# Substitutions in a minibinder against a phage single-stranded DNA-binding protein

The starting design was a helical minibinder of 69 residues, directed at a single-stranded DNA-binding protein from an uncultured Caudovirales phage. All structures and outcomes described here were computed, and none was measured.

Target sequence: MAFKFNPNAAEDRKYVSKAGTYTATVQASKQDYLPPRADLYARITFVTSEGETVFGDLFAKPDKNGGHERLEQFLAATASDEEIKEYVAGGELEVDESFLERILARAKGRTLKVRVTERKYTKKDGTEGVAYQASFFTRLPGGPAANPF

Starting design: HHLSEPERLEQEIARIIAMMRRRFGEDAEVHARKLEARNKEVAGDKAALEELLDEVLETFKELFLRSLQ

Computed backbone of the complex, before any changes:
Amino acid sequence: MAFKFNPNAAEDRKYVSKAGTYTATVQASKQDYLPPRADLYARITFVTSEGETVFGDLFAKPDKNGGHERLEQFLAATASDEEIKEYVAGGELEVDESFLERILARAKGRTLKVRVTERKYTKKDGTEGVAYQASFFTRLPGGPAANPF
Amino acid sequence: HHLSEPERLEQEIARIIAMMRRRFGEDAEVHARKLEARNKEVAGDKAALEELLDEVLETFKELFLRSLQ
């Protein structure tokens, strides 16, 4: 029995390593609970047009001023016009497990602008570490249409 | 057992700092020491304790999300 060897089957994943604005596609998401209080959140995996990976997080808990600014940005960036009408018609939106599951399922494979920010932190050896995250979301001029390719 | 509101906040903050140490080890230690000192400094002050609880929760969140990378 013979097989074709694919040398790229275990390809090294490239991560975004520079702050800036990228065109990206929602590749995957995972919901979980944030300790210590089990606050609901979702981690989204974005892949940029250059093939680099970056993560962003959406939180069910309101921000400090009682709103959901990042979630609203994400919805506006990834929702179709019909879906936006649905969200508006629903009045107040309850951000629970089923809501996050629905919006993330809809967003998968869609394209948006993400702004990647740099977060510096102190490593355990005292030296500076840097992490990159997708922190802001913007709708493309043509909307969240699937990858043109 | 009866605790005042500030005493309940002080105990909650201490509990979360202990969890932070247990879960993140040395990655948390600089933060844990600073937050513990702050907890003693603002003892009895409900408004300051509420602000400190927010800071402790944000620190825990940052450590947790970073640990997933």

Helices 1 and 3 of the binder met over the target's Pro35–Pro36–Arg37 loop. From helix 1, Glu12 formed a salt bridge with Arg37, while Ile16 and Met19 rested on Pro36. Helix 3 covered the loop with Leu57 and Phe60, then crossed the target's strands, where Lys61, Phe64 and Leu65 shared a surface formed by Leu34, Tyr41, Asp57 and Phe59. The binder's Glu62 paired with the target's Arg119, and its Arg66 lay against Tyr121.

Each variant was made from the incumbent, the best design up to that point, and compared with it.

## The end of helix 3

Leu68Ala left predicted binding essentially unchanged, and was not kept. The leucine had only grazed the target's Tyr41 and Arg43, and alanine still brushed Arg43. The binder's Leu65 also lost contact with the target's Leu34 and Phe59, at no evident cost.

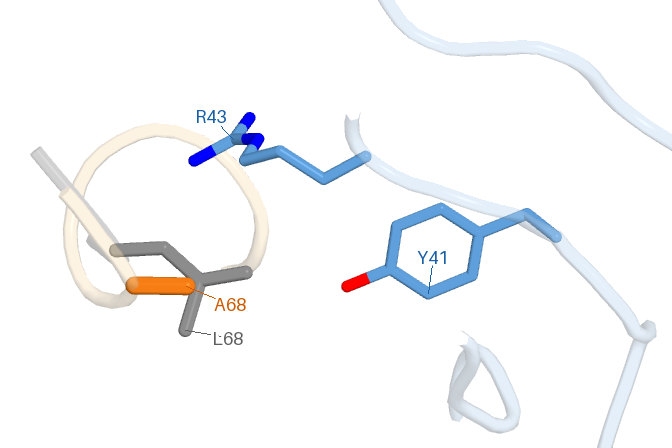
Leu68Ala beside the target's Tyr41 and Arg43, with the old side chain in gray, the new one in orange and target residues in blue. Throughout, dashed lines are the polar contacts of just the one model drawn; only those that persist from model to model count as bonds in the text.

With Phe64Trp, predicted affinity stayed about level, so the starting design remained the incumbent. Phenylalanine had packed against the target's Leu34, Pro35 and Tyr41. The variant adopted a different pose, in which tryptophan hydrogen-bonded to the target's Glu72 and lay against Leu75, Ala76 and Ile84. The result therefore says little about how tryptophan would fare at the original site.

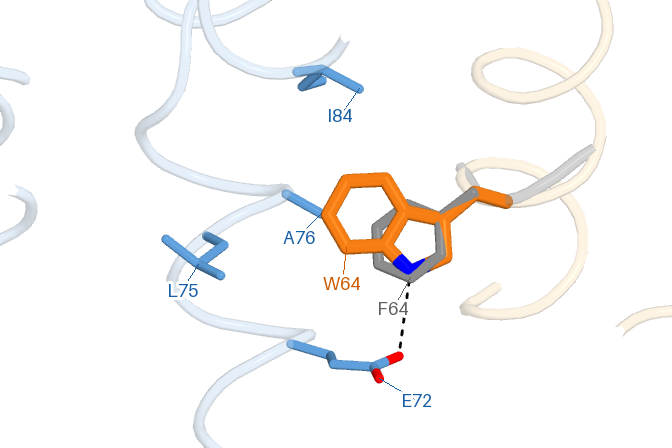
Phe64Trp near the target's Glu72, Leu75, Ala76 and Ile84, with the old binder laid onto the new pose.

## The proline loop and adjoining strands

Glu12Ile made the design far less likely to bind, by the model. It removed the helix 1 carboxylate that paired with the target's Arg37, and no reliable pose was found. Isoleucine cannot balance an arginine's charge, which suggests that the salt bridge helped anchor the binder.

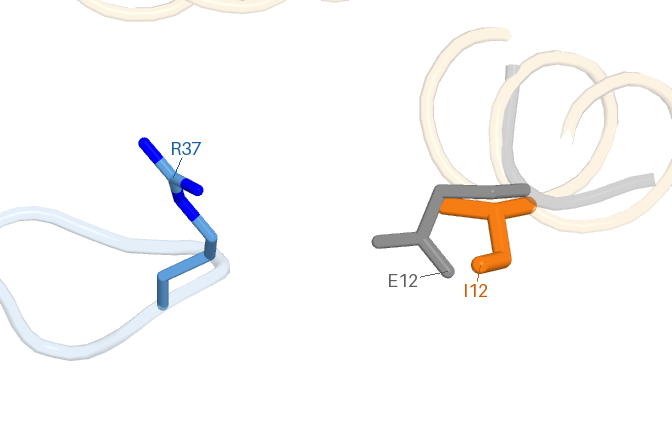
Glu12Ile and the target's Arg37.

Phe60Tyr+Leu65Phe, both in helix 3, was predicted to bind more weakly. Tyrosine kept the contacts with the target's Pro35 and Pro36. Phenylalanine at 65 still met Tyr41, Asp57 and Phe59, but lacked the leucine's contact with Leu34 and its backbone hydrogen bond to Arg43. The rigid ring may have fitted poorly, although neither substitution was tested alone.

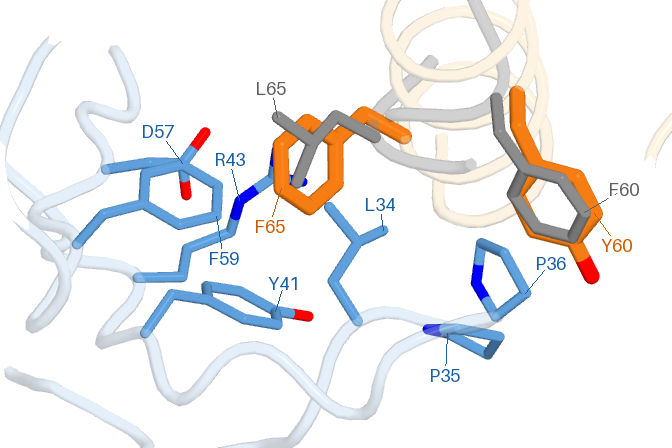
Phe60Tyr+Leu65Phe among the target's Leu34, Pro35, Pro36, Tyr41, Arg43, Asp57 and Phe59.

The predicted effect of Leu53Lys was negative. This helix 3 leucine had only skimmed the target's Arg37, yet the variant could not be placed with confidence. A positive charge near the arginine may have been unfavorable, or the binder's own packing may have suffered.

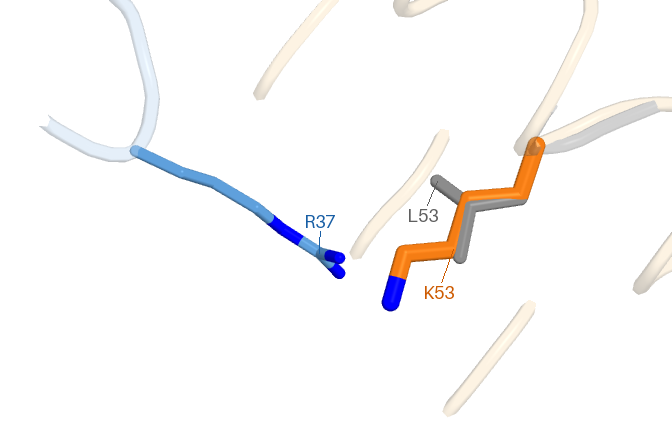
Leu53Lys near the target's Arg37, with the variant laid onto the earlier design's pose.

Predicted affinity fell sharply with Leu57Gln. The binder's leucine had covered the target's Pro36 and Arg37, whereas glutamine left the pose uncertain. A polar amide was probably a poor replacement for a hydrocarbon surface against the proline ring.

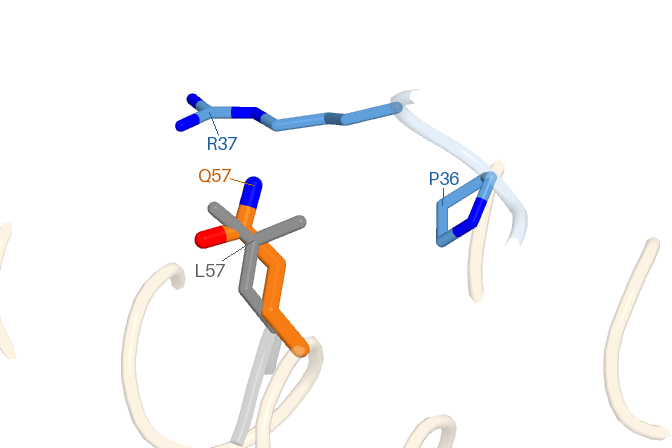
Leu57Gln with the target's Pro36 and Arg37.

## Around the target's Tyr41

Leu68Tyr reduced predicted binding. The leucine's marginal contacts with the target's Tyr41 and Arg43 gave way to a complex with no dependable arrangement. Since alanine had been tolerated, this position apparently accepted a smaller side chain more readily than a bulky aromatic one.

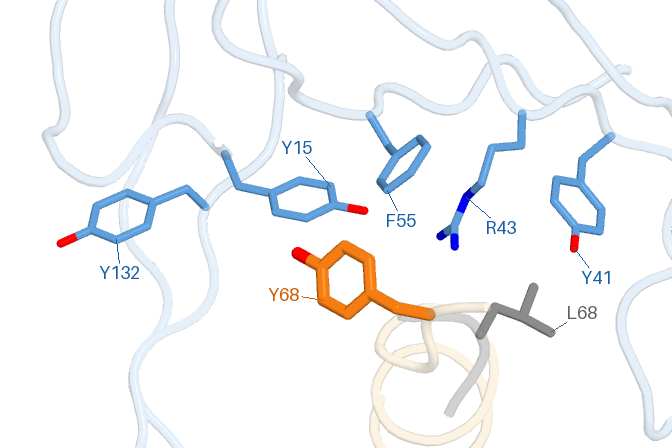
Leu68Tyr amid the target's Tyr15, Tyr41, Arg43, Phe55 and Tyr132.

Phe64His was predicted to bind more tightly and became the incumbent. Histidine kept the packing against the target's Pro35 and Tyr41, gave up Leu34, and added a hydrogen bond to Tyr41. The binder's Arg23 also came to rest on Pro35. A compact ring with polar nitrogens seems to have suited the tyrosine, offering both a flat face and a hydrogen-bonding partner.

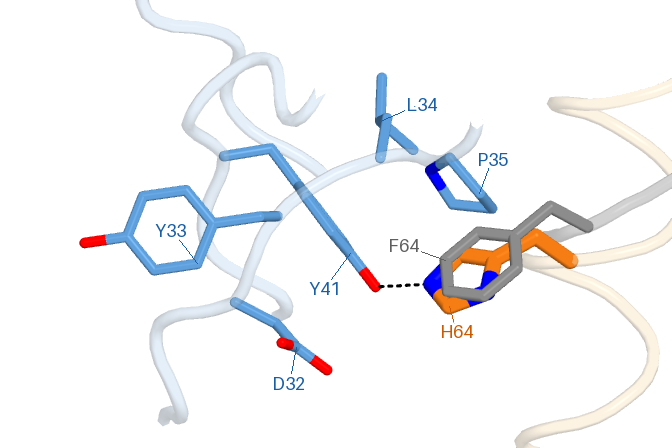
Phe64His alongside the target's Asp32, Tyr33, Leu34, Pro35 and Tyr41.

## Helix 2 and the strand bearing Arg119

Ala37Lys, in helix 2, had no clear predicted effect and was set aside. Neither side chain made lasting contact with the target. The binder's Val30 gained contact with the target's Thr122, without evident benefit.

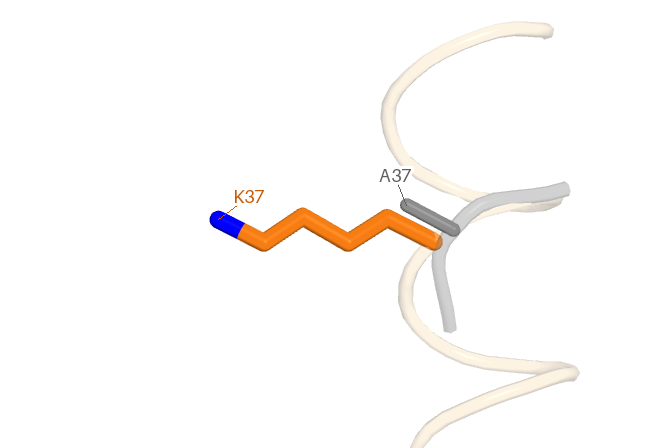
Ala37Lys, with no target residue close enough to be drawn.

Glu58Asp was about as likely to bind as the incumbent, by the model, and was not retained. In the incumbent, this helix 3 glutamate formed a salt bridge with the target's Arg119, which the shorter aspartate did not maintain. A new contact between the binder's Glu26 and the target's Lys124 may have compensated, or the bridge may have contributed little.

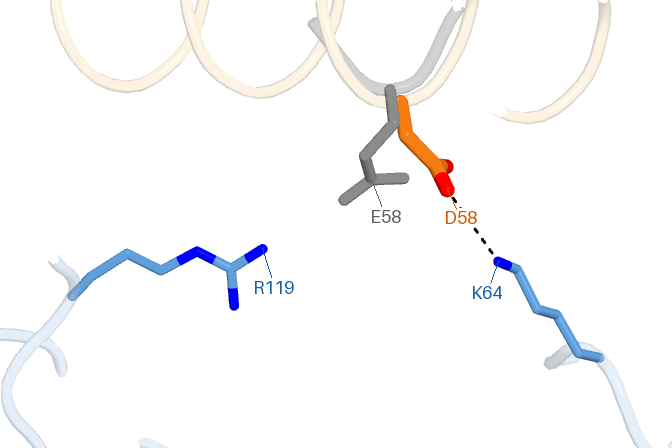
Glu58Asp with the target's Lys64 and Arg119.

Glu62Gln improved predicted binding and was carried forward. The salt bridge to the target's Arg119 became a hydrogen bond, with glutamine also packing against the arginine. Elsewhere, the binder's Val30 reached Thr122 and its Leu65 left Leu34. With the binder's Glu58 already pairing with Arg119, a second charge may have been unnecessary, and a neutral amide costs less to remove from water.

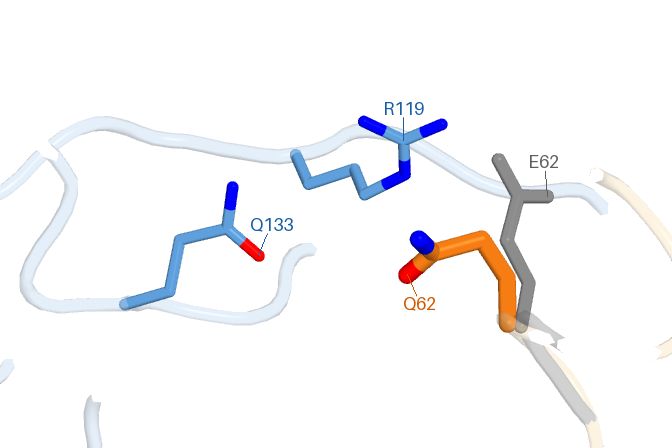
Glu62Gln beside the target's Arg119 and Gln133.

## Helix 1 and the proline contact of helix 3

For Pro6Glu+Phe60Ile the predicted effect was positive, and both substitutions entered the incumbent. Position 6, early in helix 1, made no sustained target contact before or after. Isoleucine at 60 covered the target's Pro35 and Pro36, as phenylalanine had. The binder's His64 gained contact with Leu34, while its Leu57 lost Arg37. The smaller side chain may have let helix 3 settle differently, or glutamate may have benefited helix 1, but their contributions could not be separated.

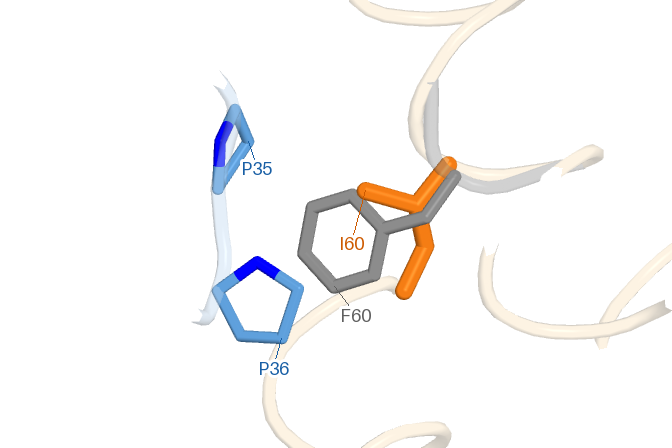
Phe60Ile against the target's Pro35 and Pro36.

## Facing the target's Tyr121

Arg66Gly lowered predicted affinity. The arginine had lain against the target's Tyr121, whereas glycine only brushed Arg119. The binder's Gln62 also stopped packing on Arg119, and its Leu65 lost the target's Asp57. Removing the side chain, and introducing a residue that destabilizes helices, plausibly loosened this end of helix 3.

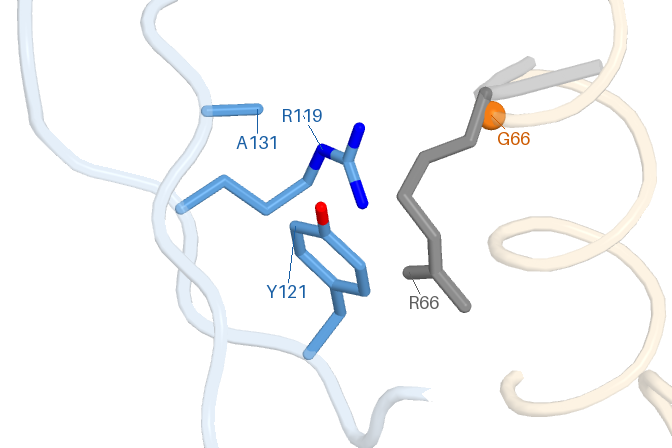
Arg66Gly near the target's Arg119, Tyr121 and Ala131.

Arg66Tyr was predicted to bind more weakly than the incumbent, which kept its arginine. Tyrosine preserved the contact with the target's Tyr121, although the binder's Leu68 lost its packing on Arg43. Together with the glycine result, this suggested that arginine offered more than bulk, perhaps a favorable interaction between its cation and the aromatic ring.

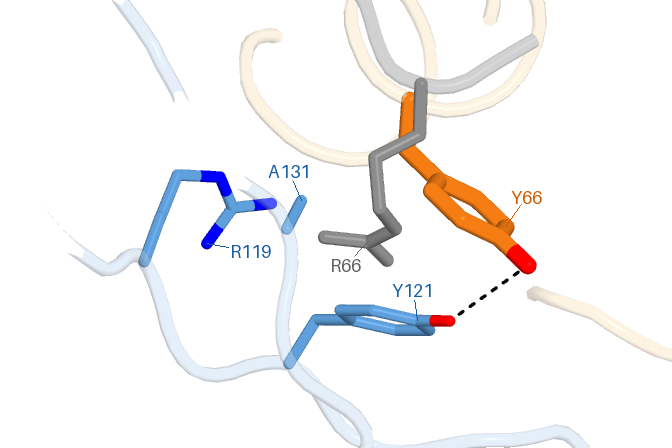
Arg66Tyr near the target's Arg119, Tyr121 and Ala131.

## The N-terminal loop and helices 1 and 2

Predicted binding was effectively unchanged by Ser4Thr, which was not adopted. Both residues sat in the binder's N-terminal loop without a steady target contact. A new contact between the binder's Val30 and the target's Lys124 brought no apparent gain.

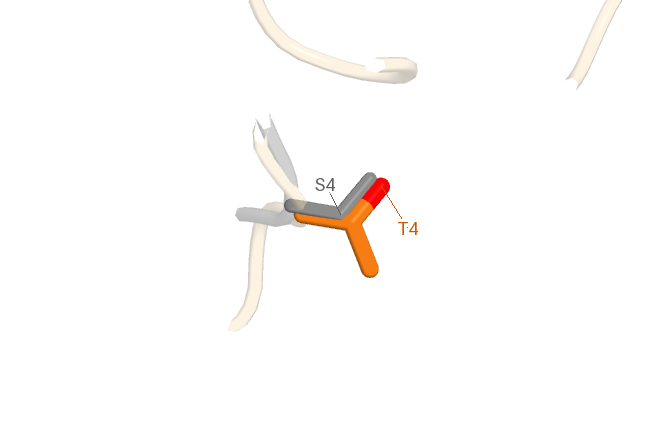
Ser4Thr, with no target residue within drawing range.

Val30Ile neither raised nor lowered predicted affinity appreciably, and valine stayed. Both branched side chains packed from helix 2 against the target's Thr122, so the extra carbon seems to have added little.

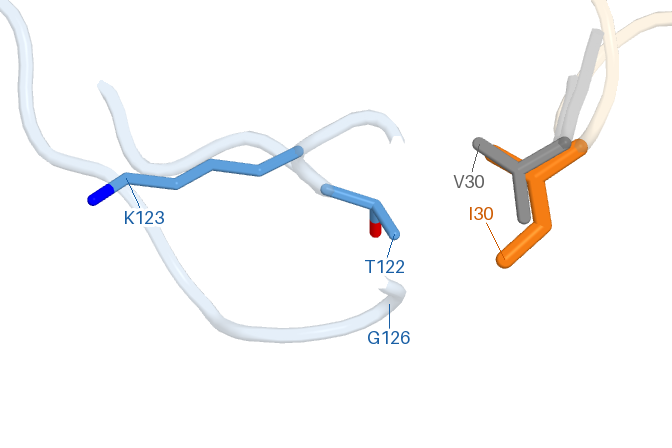
Val30Ile next to the target's Thr122, Lys123 and Gly126.

Ile16Asp made the design more likely to bind, by the model, and was accepted. Isoleucine had rested on the target's Pro36, whereas aspartate formed a salt bridge with Arg37, joining the binder's Glu12 one helical turn away. Because the binder's Met19, Leu57 and Ile60 still covered Pro36, the added charge pairing probably outweighed the lost packing.

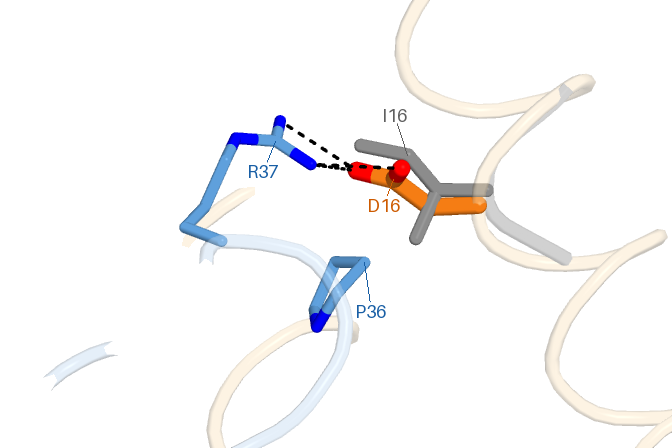
Ile16Asp with the target's Pro36 and Arg37.

## The final design and the target's preferences

The best design carried Pro6Glu+Ile16Asp+Phe60Ile+Glu62Gln+Phe64His. It was predicted to bind far more tightly than the starting design, with a confidently modelled interface.

Final design: HHLSEEERLEQEIARDIAMMRRRFGEDAEVHARKLEARNKEVAGDKAALEELLDEVLETIKQLHLRSLQ

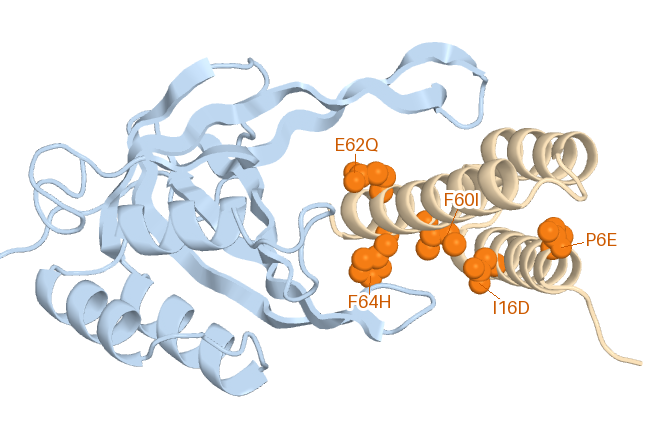
The whole final complex, with the target in pale blue, the binder in pale orange and the side chains that differ from the start as orange spheres.

The predictions favored acidic residues at binder positions 12 and 16, facing the target's Arg37, and nonpolar cover for its Pro35–Pro36 loop segment, supplied by Met19, Leu57 and Ile60. Along the strands, they favored histidine at 64 against the target's Tyr41, glutamine at 62 against Arg119 and arginine at 66 against Tyr121. The binder's Lys61 and Leu65 completed this surface, although neither was tested alone, and positions 4, 30, 37 and 58 tolerated the substitutions tried.

The predictions argued against losing the acid at binder position 12, placing a polar amide at 57 or a lysine at 53, and using glycine or tyrosine at 66. Added aromatic bulk in helix 3 brought no predicted gain: it was unfavorable at 68 and in the pair at 60 and 65, and at 64 it came with a different pose.